The target is an FprA family A-type flavoprotein from an Archaeoglobi archaeon.

Target sequence: MRVLIAYDSVSGNTEKIAEILQESLRNLGMEVILRRAKEVTAEEIEESDALLIGTPTHNRSPTLQIRGLLKRMEGLKLSGKPGASFGSFGWSGEAPWLVRNAMKALKMNVMEESLRIKREPSEEDIEECRKFAEKFVEFVKN

Starting minibinder sequence: HLSPENQKIVDEQLVILRAEAEKRGFSEEQWADMVFTHREAVADQLAAGGKIDDEFLEHFLEDYFS

Co-folded model of the target and the binder:
């Protein structure tokens, strides 16, 4: 079972979350492809069994790279594909919720919980990331 | 819809942001994201009756790089 993690990151904090999720999902027996949103292809998205999208929240919004990815996804066959969102934030953390809602609008099967980590992940946040990965694997299998 | 005075302030802030972007090795796409995000933040600040002063710029940079 292949999980695609597509993310954008400015300060590196969302990238750190993506890397922790990659390690956690691999330890749970998943094949994981990690891609910056700029680099991910339509073929990689459609061929994945599940999709995680990561973005920081800047001015209460996802980055332009993630907005562009979501736009490109409008032309793809994603109905029923499992998905979830995650990201770092400094002041507010709305962007993962906006991404979740966009994936739902694309008829994907989206886990309601988004992973939102304030700034650089602490040791406690790393454990939260691992628990989120476990929930996502259960969501995808069921 | 920026006044000429606010456009001048935005242009001055963009010089500072460009220096930060160059320091960090931003791609053209990353720079475009920063410019767009700054313009949205300016619009939100002005709509709320705030000023786009040095405190605004400092907050923007802290948010953008968090």

None of these binders was made or assayed; all structures and effects on binding are predictions.

## Variant 1: Ser66 to Ala

Swapping Ser66, in the binder's terminal loop, to Ala left the ranking about the same. Serine had hydrogen-bonded to the backbone of target Gly90 and, through its own backbone, to target Ser11. Alanine lost the Gly90 bond but kept the other, added a backbone bond to target Ser88 and rested against target Phe89. Elsewhere, binder Asp63 gained a bond to the backbone of target Trp91, while binder Phe26 and Asp33 lost contacts. The gains and losses apparently balanced, and the starting sequence remained the working design.

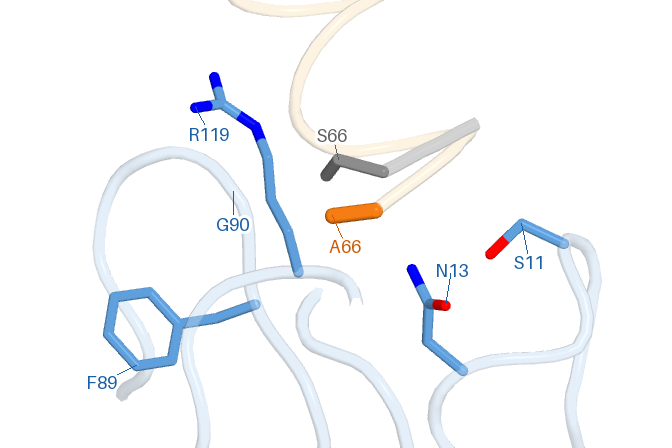
Ser66 to Ala, with the old side chain in gray, the new one in orange, and target Ser11, Phe89, Gly90 and their neighbors in blue. In every panel, a dashed line is a polar contact in that particular model; some don't hold up in repeat predictions, and the text doesn't count them.

## Variant 2: Ala41 to Ser

Ala41 to Ser, in the binder's second helix, underperformed in silico. The alanine methyl group had sat against target Asn59, but the serine variant could not be placed reliably on the target. A hydroxyl may be costly to bury here, and serine also favors helices less than alanine does. Ala41 was retained.

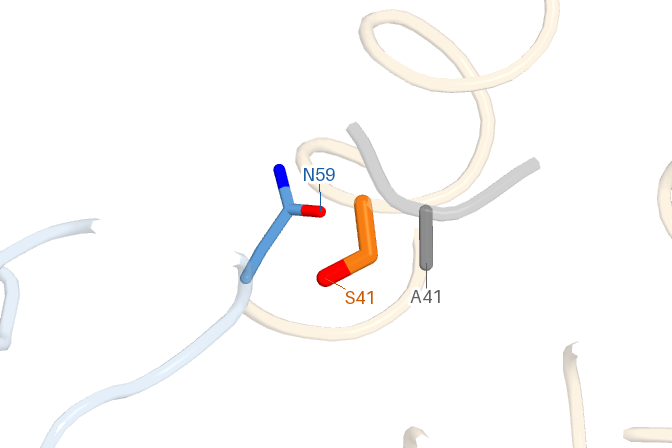
Ala41 to Ser, beside target Asn59.

## Variant 3: Phe26 to Tyr

The calculation disfavored Phe26 to Tyr, a swap in the loop before the binder's second helix. Phenylalanine had made a nonpolar contact with target Val10. Tyrosine adds a hydroxyl that a valine side chain cannot satisfy, a possible cause of the decline, although the modelled complex was too uncertain to reveal the new contacts. The swap was dropped.

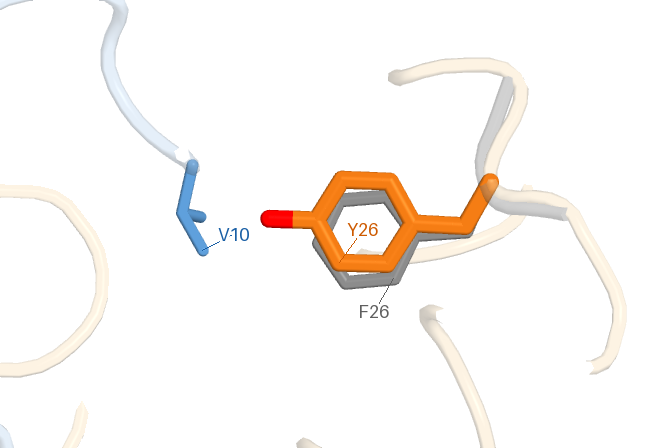
Phe26 to Tyr near target Val10, with the variant superimposed on the earlier design's pose.

## Variant 4: Phe26 to Trp

At the same loop position, Phe26 to Trp ranked worse than the working design. Again no dependable arrangement emerged, so the fate of the contact with target Val10 was unknown. Tyrosine and tryptophan are both larger than phenylalanine and both carry a polar group, suggesting that this site prefers a plain ring of limited size. Phe26 stayed.

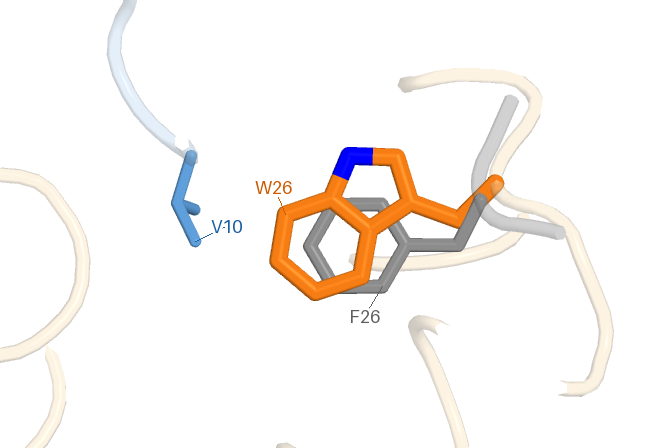
Phe26 to Trp near target Val10, overlaid on the earlier design's pose.

## Variant 5: Tyr64 to Arg

Changing Tyr64 to Arg in the binder's third helix was disfavored by the calculation. Tyrosine had lain against target Val10 and His58, with its backbone hydrogen-bonded to His58. The arginine variant's position on the target was uncertain, but a flexible, charged chain would plausibly cover this patch less well than a broad aromatic ring. The working design kept Tyr64.

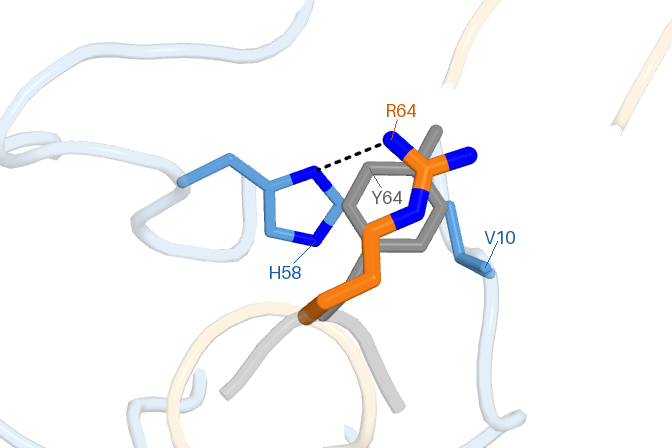
Tyr64 to Arg, with target Val10 and His58.

## Variant 6: His59 to Trp

His59 to Trp, also in the binder's third helix, performed on a par with the working design. Histidine had both touched target Trp91 and hydrogen-bonded to it. The larger ring kept the packing, lost the bond and reached target Asn59 as well. Added surface may have compensated for the missing polar interaction. With no net advantage, the swap was not adopted.

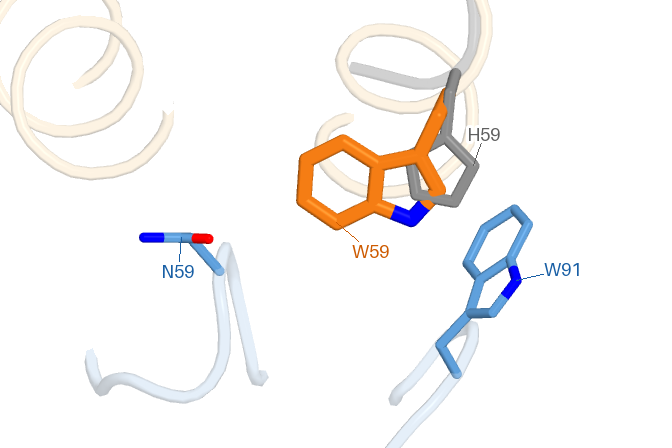
Binder His59 to Trp, with target Asn59 and Trp91.

## Variant 7: Glu29 to Ser

The ranking was essentially unchanged by Glu29 to Ser in the binder's second helix. Glutamate had only grazed target Lys38 and Gln65, and the shorter serine made no lasting contact. Elsewhere, binder Asp33 lost its bond to the backbone of target Leu64, binder Thr37 lost its packing against target His58, and binder Asp63 shifted its bond from the backbone of target Asn59 to that of Trp91. Position 29 seemed to contribute little in this setting, and Glu29 was left in place.

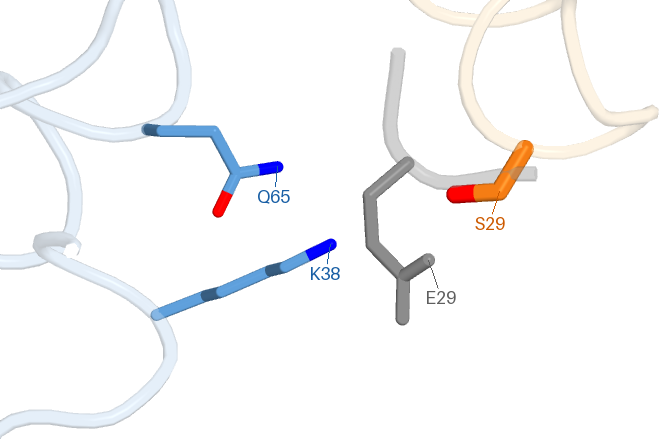
Glu29 to Ser, near target Lys38 and Gln65.

## Variant 8: Ser66 to Asn

Ser66 to Asn, at the binder's C terminus, outperformed the working design in silico. In place of serine's bonds to target Ser11 and Gly90, asparagine hydrogen-bonded to target Asn13, bonded through its backbone to Ser88 and nestled against Gly90 and Arg119. Nearby, binder Glu62 met target Gly90, and binder Asp63 bonded to the backbone of target Trp91.

The longer reach of the amide probably secured this end of the binder well enough to outweigh losses elsewhere: binder Phe26 left target Val10, and binder Asp33 lost its bond and close packing with target Leu64. This variant became the working design.

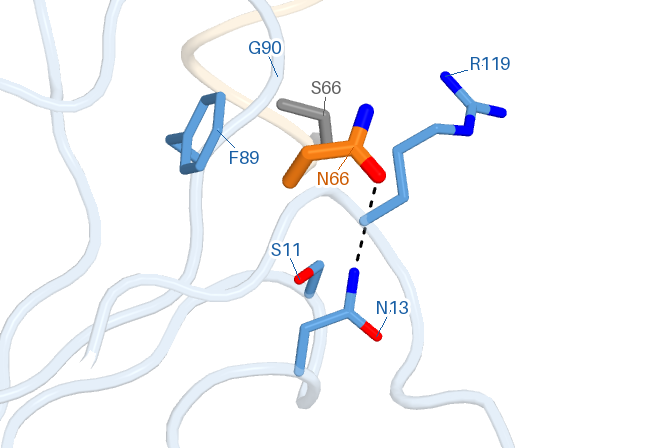
Ser66 to Asn, among target Ser11, Asn13, Phe89, Gly90 and Arg119.

## Variant 9: Asp33 to Glu

Lengthening Asp33 to Glu in the binder's second helix was favored by the calculation. Aspartate now only brushed target Leu64, whereas glutamate lay against it and hydrogen-bonded to target Gln65. Binder Phe26 also regained its contact with target Val10. Because the charge was unchanged, the benefit likely came from the extra methylene, which adds nonpolar surface and extends the carboxylate's reach. Glu33 joined Asn66 in the working design.

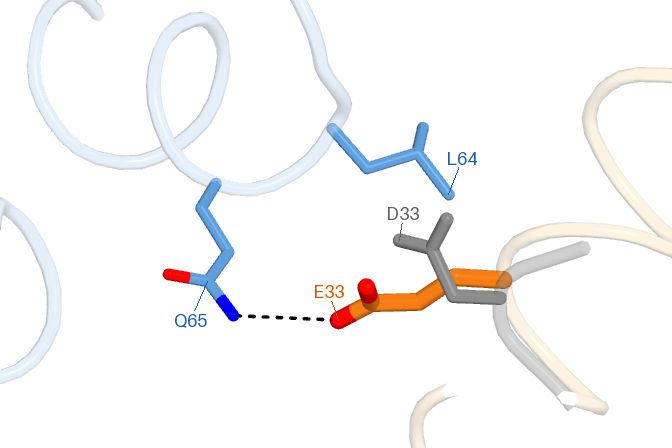
Asp33 to Glu, beside target Leu64 and Gln65.

## Variant 10: Leu17 to Ala

Leu17 to Ala, in the binder's first helix, ranked worse. Neither residue touched the target consistently, so interface contacts did not explain the result. Leucine may help support the binder's own fold, which a much smaller side chain would do less well. Leu17 was kept.

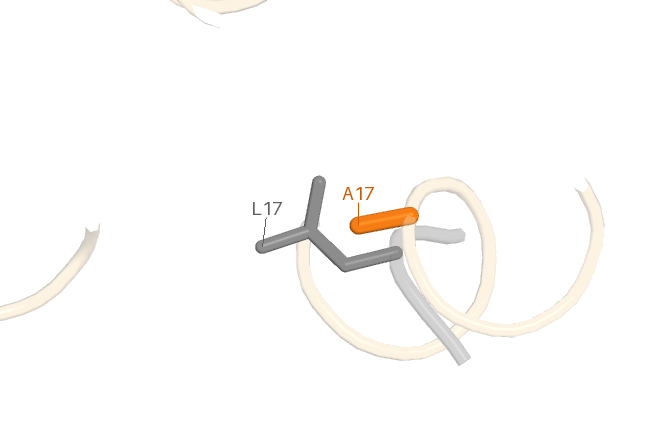
Leu17 to Ala, with no target residue near enough to be drawn.

## Variant 11: Thr37 to Gln

The swap of Thr37 to Gln in the binder's second helix underperformed by a wide margin in silico. Threonine had made only glancing contact with target His58, Asn59 and Leu64. Glutamine pressed against His58 and Leu64 and hydrogen-bonded to His58, so the contacts alone gave no reason for the decline. Perhaps partly burying a polar amide cost more than the bond repaid. The variant was set aside despite its fuller contacts.

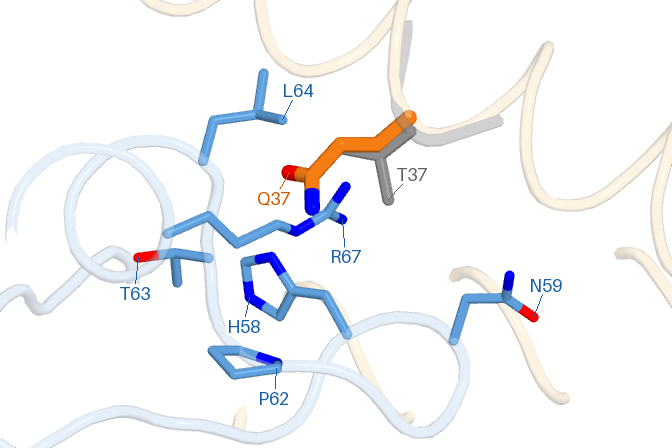
Thr37 to Gln, with target residues including His58, Asn59, Leu64 and Arg67.

## Variant 12: Glu62 to Asp

Shortening Glu62 to Asp in the binder's third helix made no appreciable difference to the ranking. Either acid rested against target Gly90 and formed a salt bridge with target Arg119. The long, flexible arginine could presumably meet a carboxylate at either distance. The working design continued with Glu62.

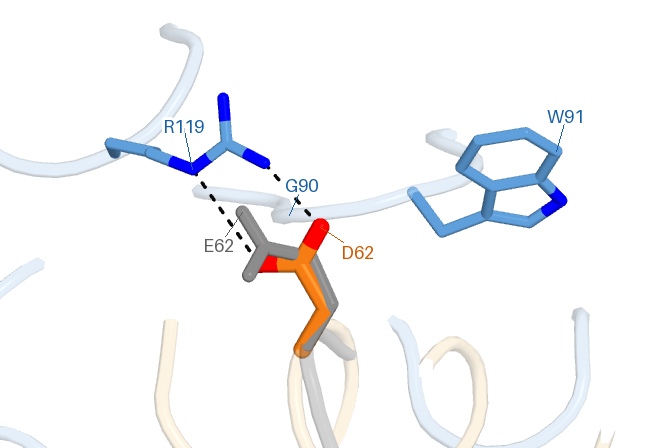
Glu62 to Asp, with target Gly90, Trp91 and Arg119.

## Variant 13: His59 to Asn

His59 to Asn, in the binder's third helix, was disfavored by the calculation. In the working design at this stage, histidine leaned on target Trp91 without the earlier hydrogen bond, and asparagine touched the same residue. The partner was unchanged, but a small amide may cover the indole less effectively than the ring of histidine or tryptophan. The swap was discarded.

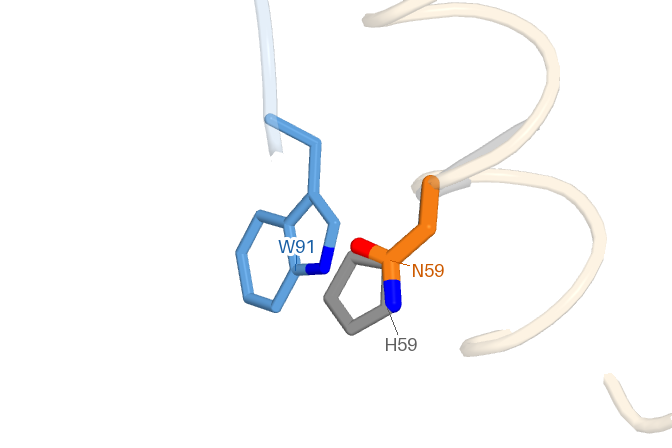
Binder His59 to Asn, beside target Trp91.

## Variant 14: Asn66 to Ile

Asn66 to Ile, in the binder's terminal loop, ranked far worse. Isoleucine stayed against target Arg119 but lost asparagine's hydrogen bonds to target Asn13 and Ser88 and its contact with Gly90. The backbone bond from binder Tyr64 to target His58 also disappeared, although binder Asp63 regained a bond to the backbone of target Asn59. Since alanine had been tolerated in place of serine, the penalty probably reflected branched bulk in a polar site as well as loss of the amide. Asn66 remained.

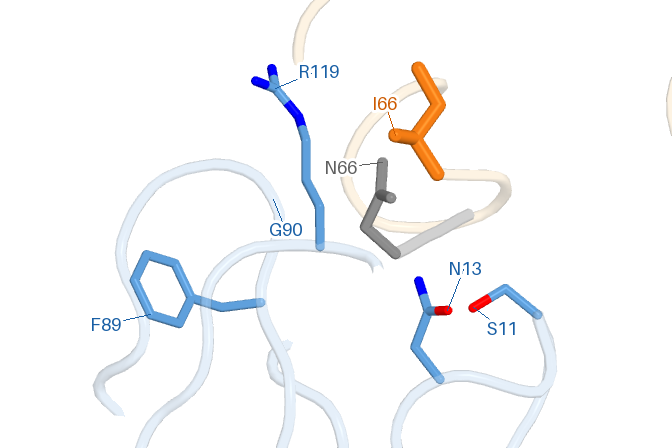
Asn66 to Ile, among target Ser11, Asn13, Phe89, Gly90 and Arg119.

## Variant 15: His59 to Phe

The calculation strongly disfavored His59 to Phe in the binder's third helix. Both rings lay against target Trp91, leaving the size of the drop unexplained by contacts. Aromatic character alone was evidently insufficient. Histidine and tryptophan, the latter tolerated in an earlier background, combine a ring with a polar NH group. Asparagine lacks the ring and phenylalanine the polarity, so the combination may matter. His59 was retained.

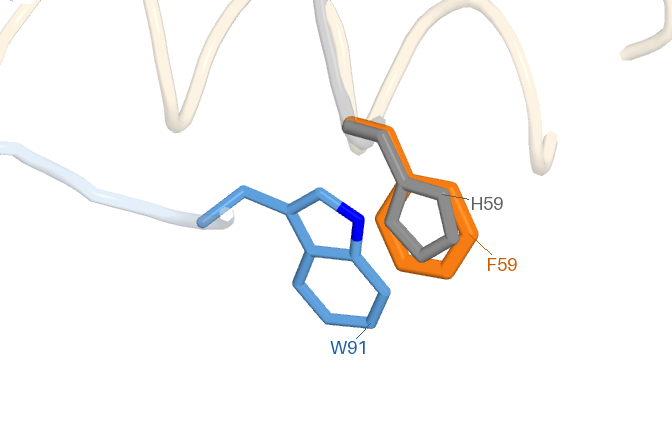
Binder His59 to Phe, beside target Trp91.

## Variant 16: Thr37 to Ile

Thr37 to Ile, in the binder's second helix, ranked better than the working design. Where threonine had skimmed the surface, isoleucine settled against target His58 and Leu64, and binder Glu40 gained a hydrogen bond to target Asn59. Isoleucine keeps threonine's branching but replaces the hydroxyl with an ethyl group. Glutamine had reached the same partners and fared far worse, suggesting that this site rewards compact nonpolar bulk. Ile37 was carried forward.

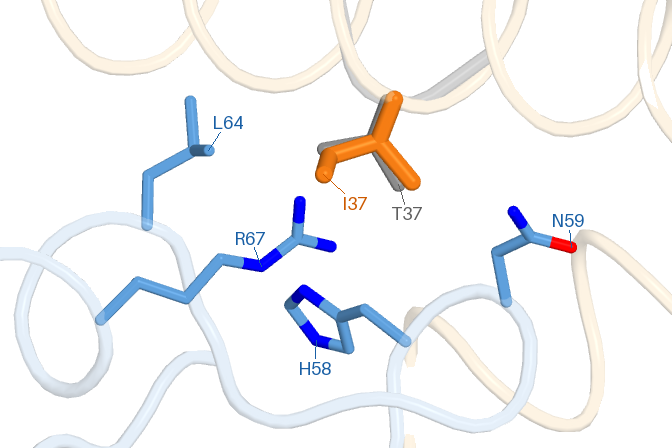
Thr37 to Ile, with target His58, Asn59, Leu64 and Arg67.

## The final design and the target's preferences

The best design overall combined Ser66 to Asn, Asp33 to Glu and Thr37 to Ile. It ranked far better than the starting design, and its interface was predicted with confidence.

Final sequence: HLSPENQKIVDEQLVILRAEAEKRGFSEEQWAEMVFIHREAVADQLAAGGKIDDEFLEHFLEDYFN

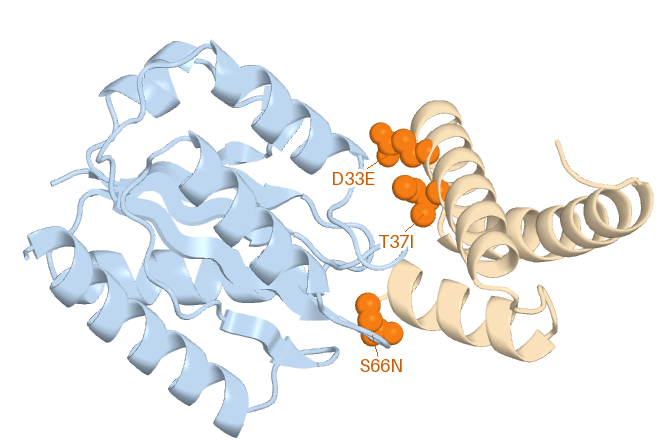
The whole final complex, with the target in pale blue, the binder in pale orange and the side chains that differ from the start as orange spheres.

Along the binder's second helix, the predictions favor nonpolar packing bordered by acids. Phe36 and Ile37 cover target Leu64, with Ile37 also meeting His58, and Glu33 is long enough to engage target Leu64 and Gln65. Binder Glu40 and Asp44 hydrogen-bond to target Asn59, against which the small Ala41 fits. Glu40 also pairs with target Arg67. Glu29 pairs with target Lys38 in the final model, although it was dispensable earlier.

Target Val10 is best served in these models by the aromatic binder residues Phe26, Tyr64 and Phe65. Toward the binder's C terminus, the predictions favor more polar chemistry: histidine or possibly tryptophan at 59 against target Trp91, either acid at 62 for target Arg119, Asp63 for the backbone of target Trp91 and Ser92, and Asn66 for target Asn13 and Ser88.

The calculations argue against larger rings with polar groups at binder position 26, glutamine at 37, serine at 41, asparagine or phenylalanine at 59, arginine at 64 and isoleucine at 66. They also favor keeping Leu17 over trimming it to alanine, even though it makes no lasting contact with the target.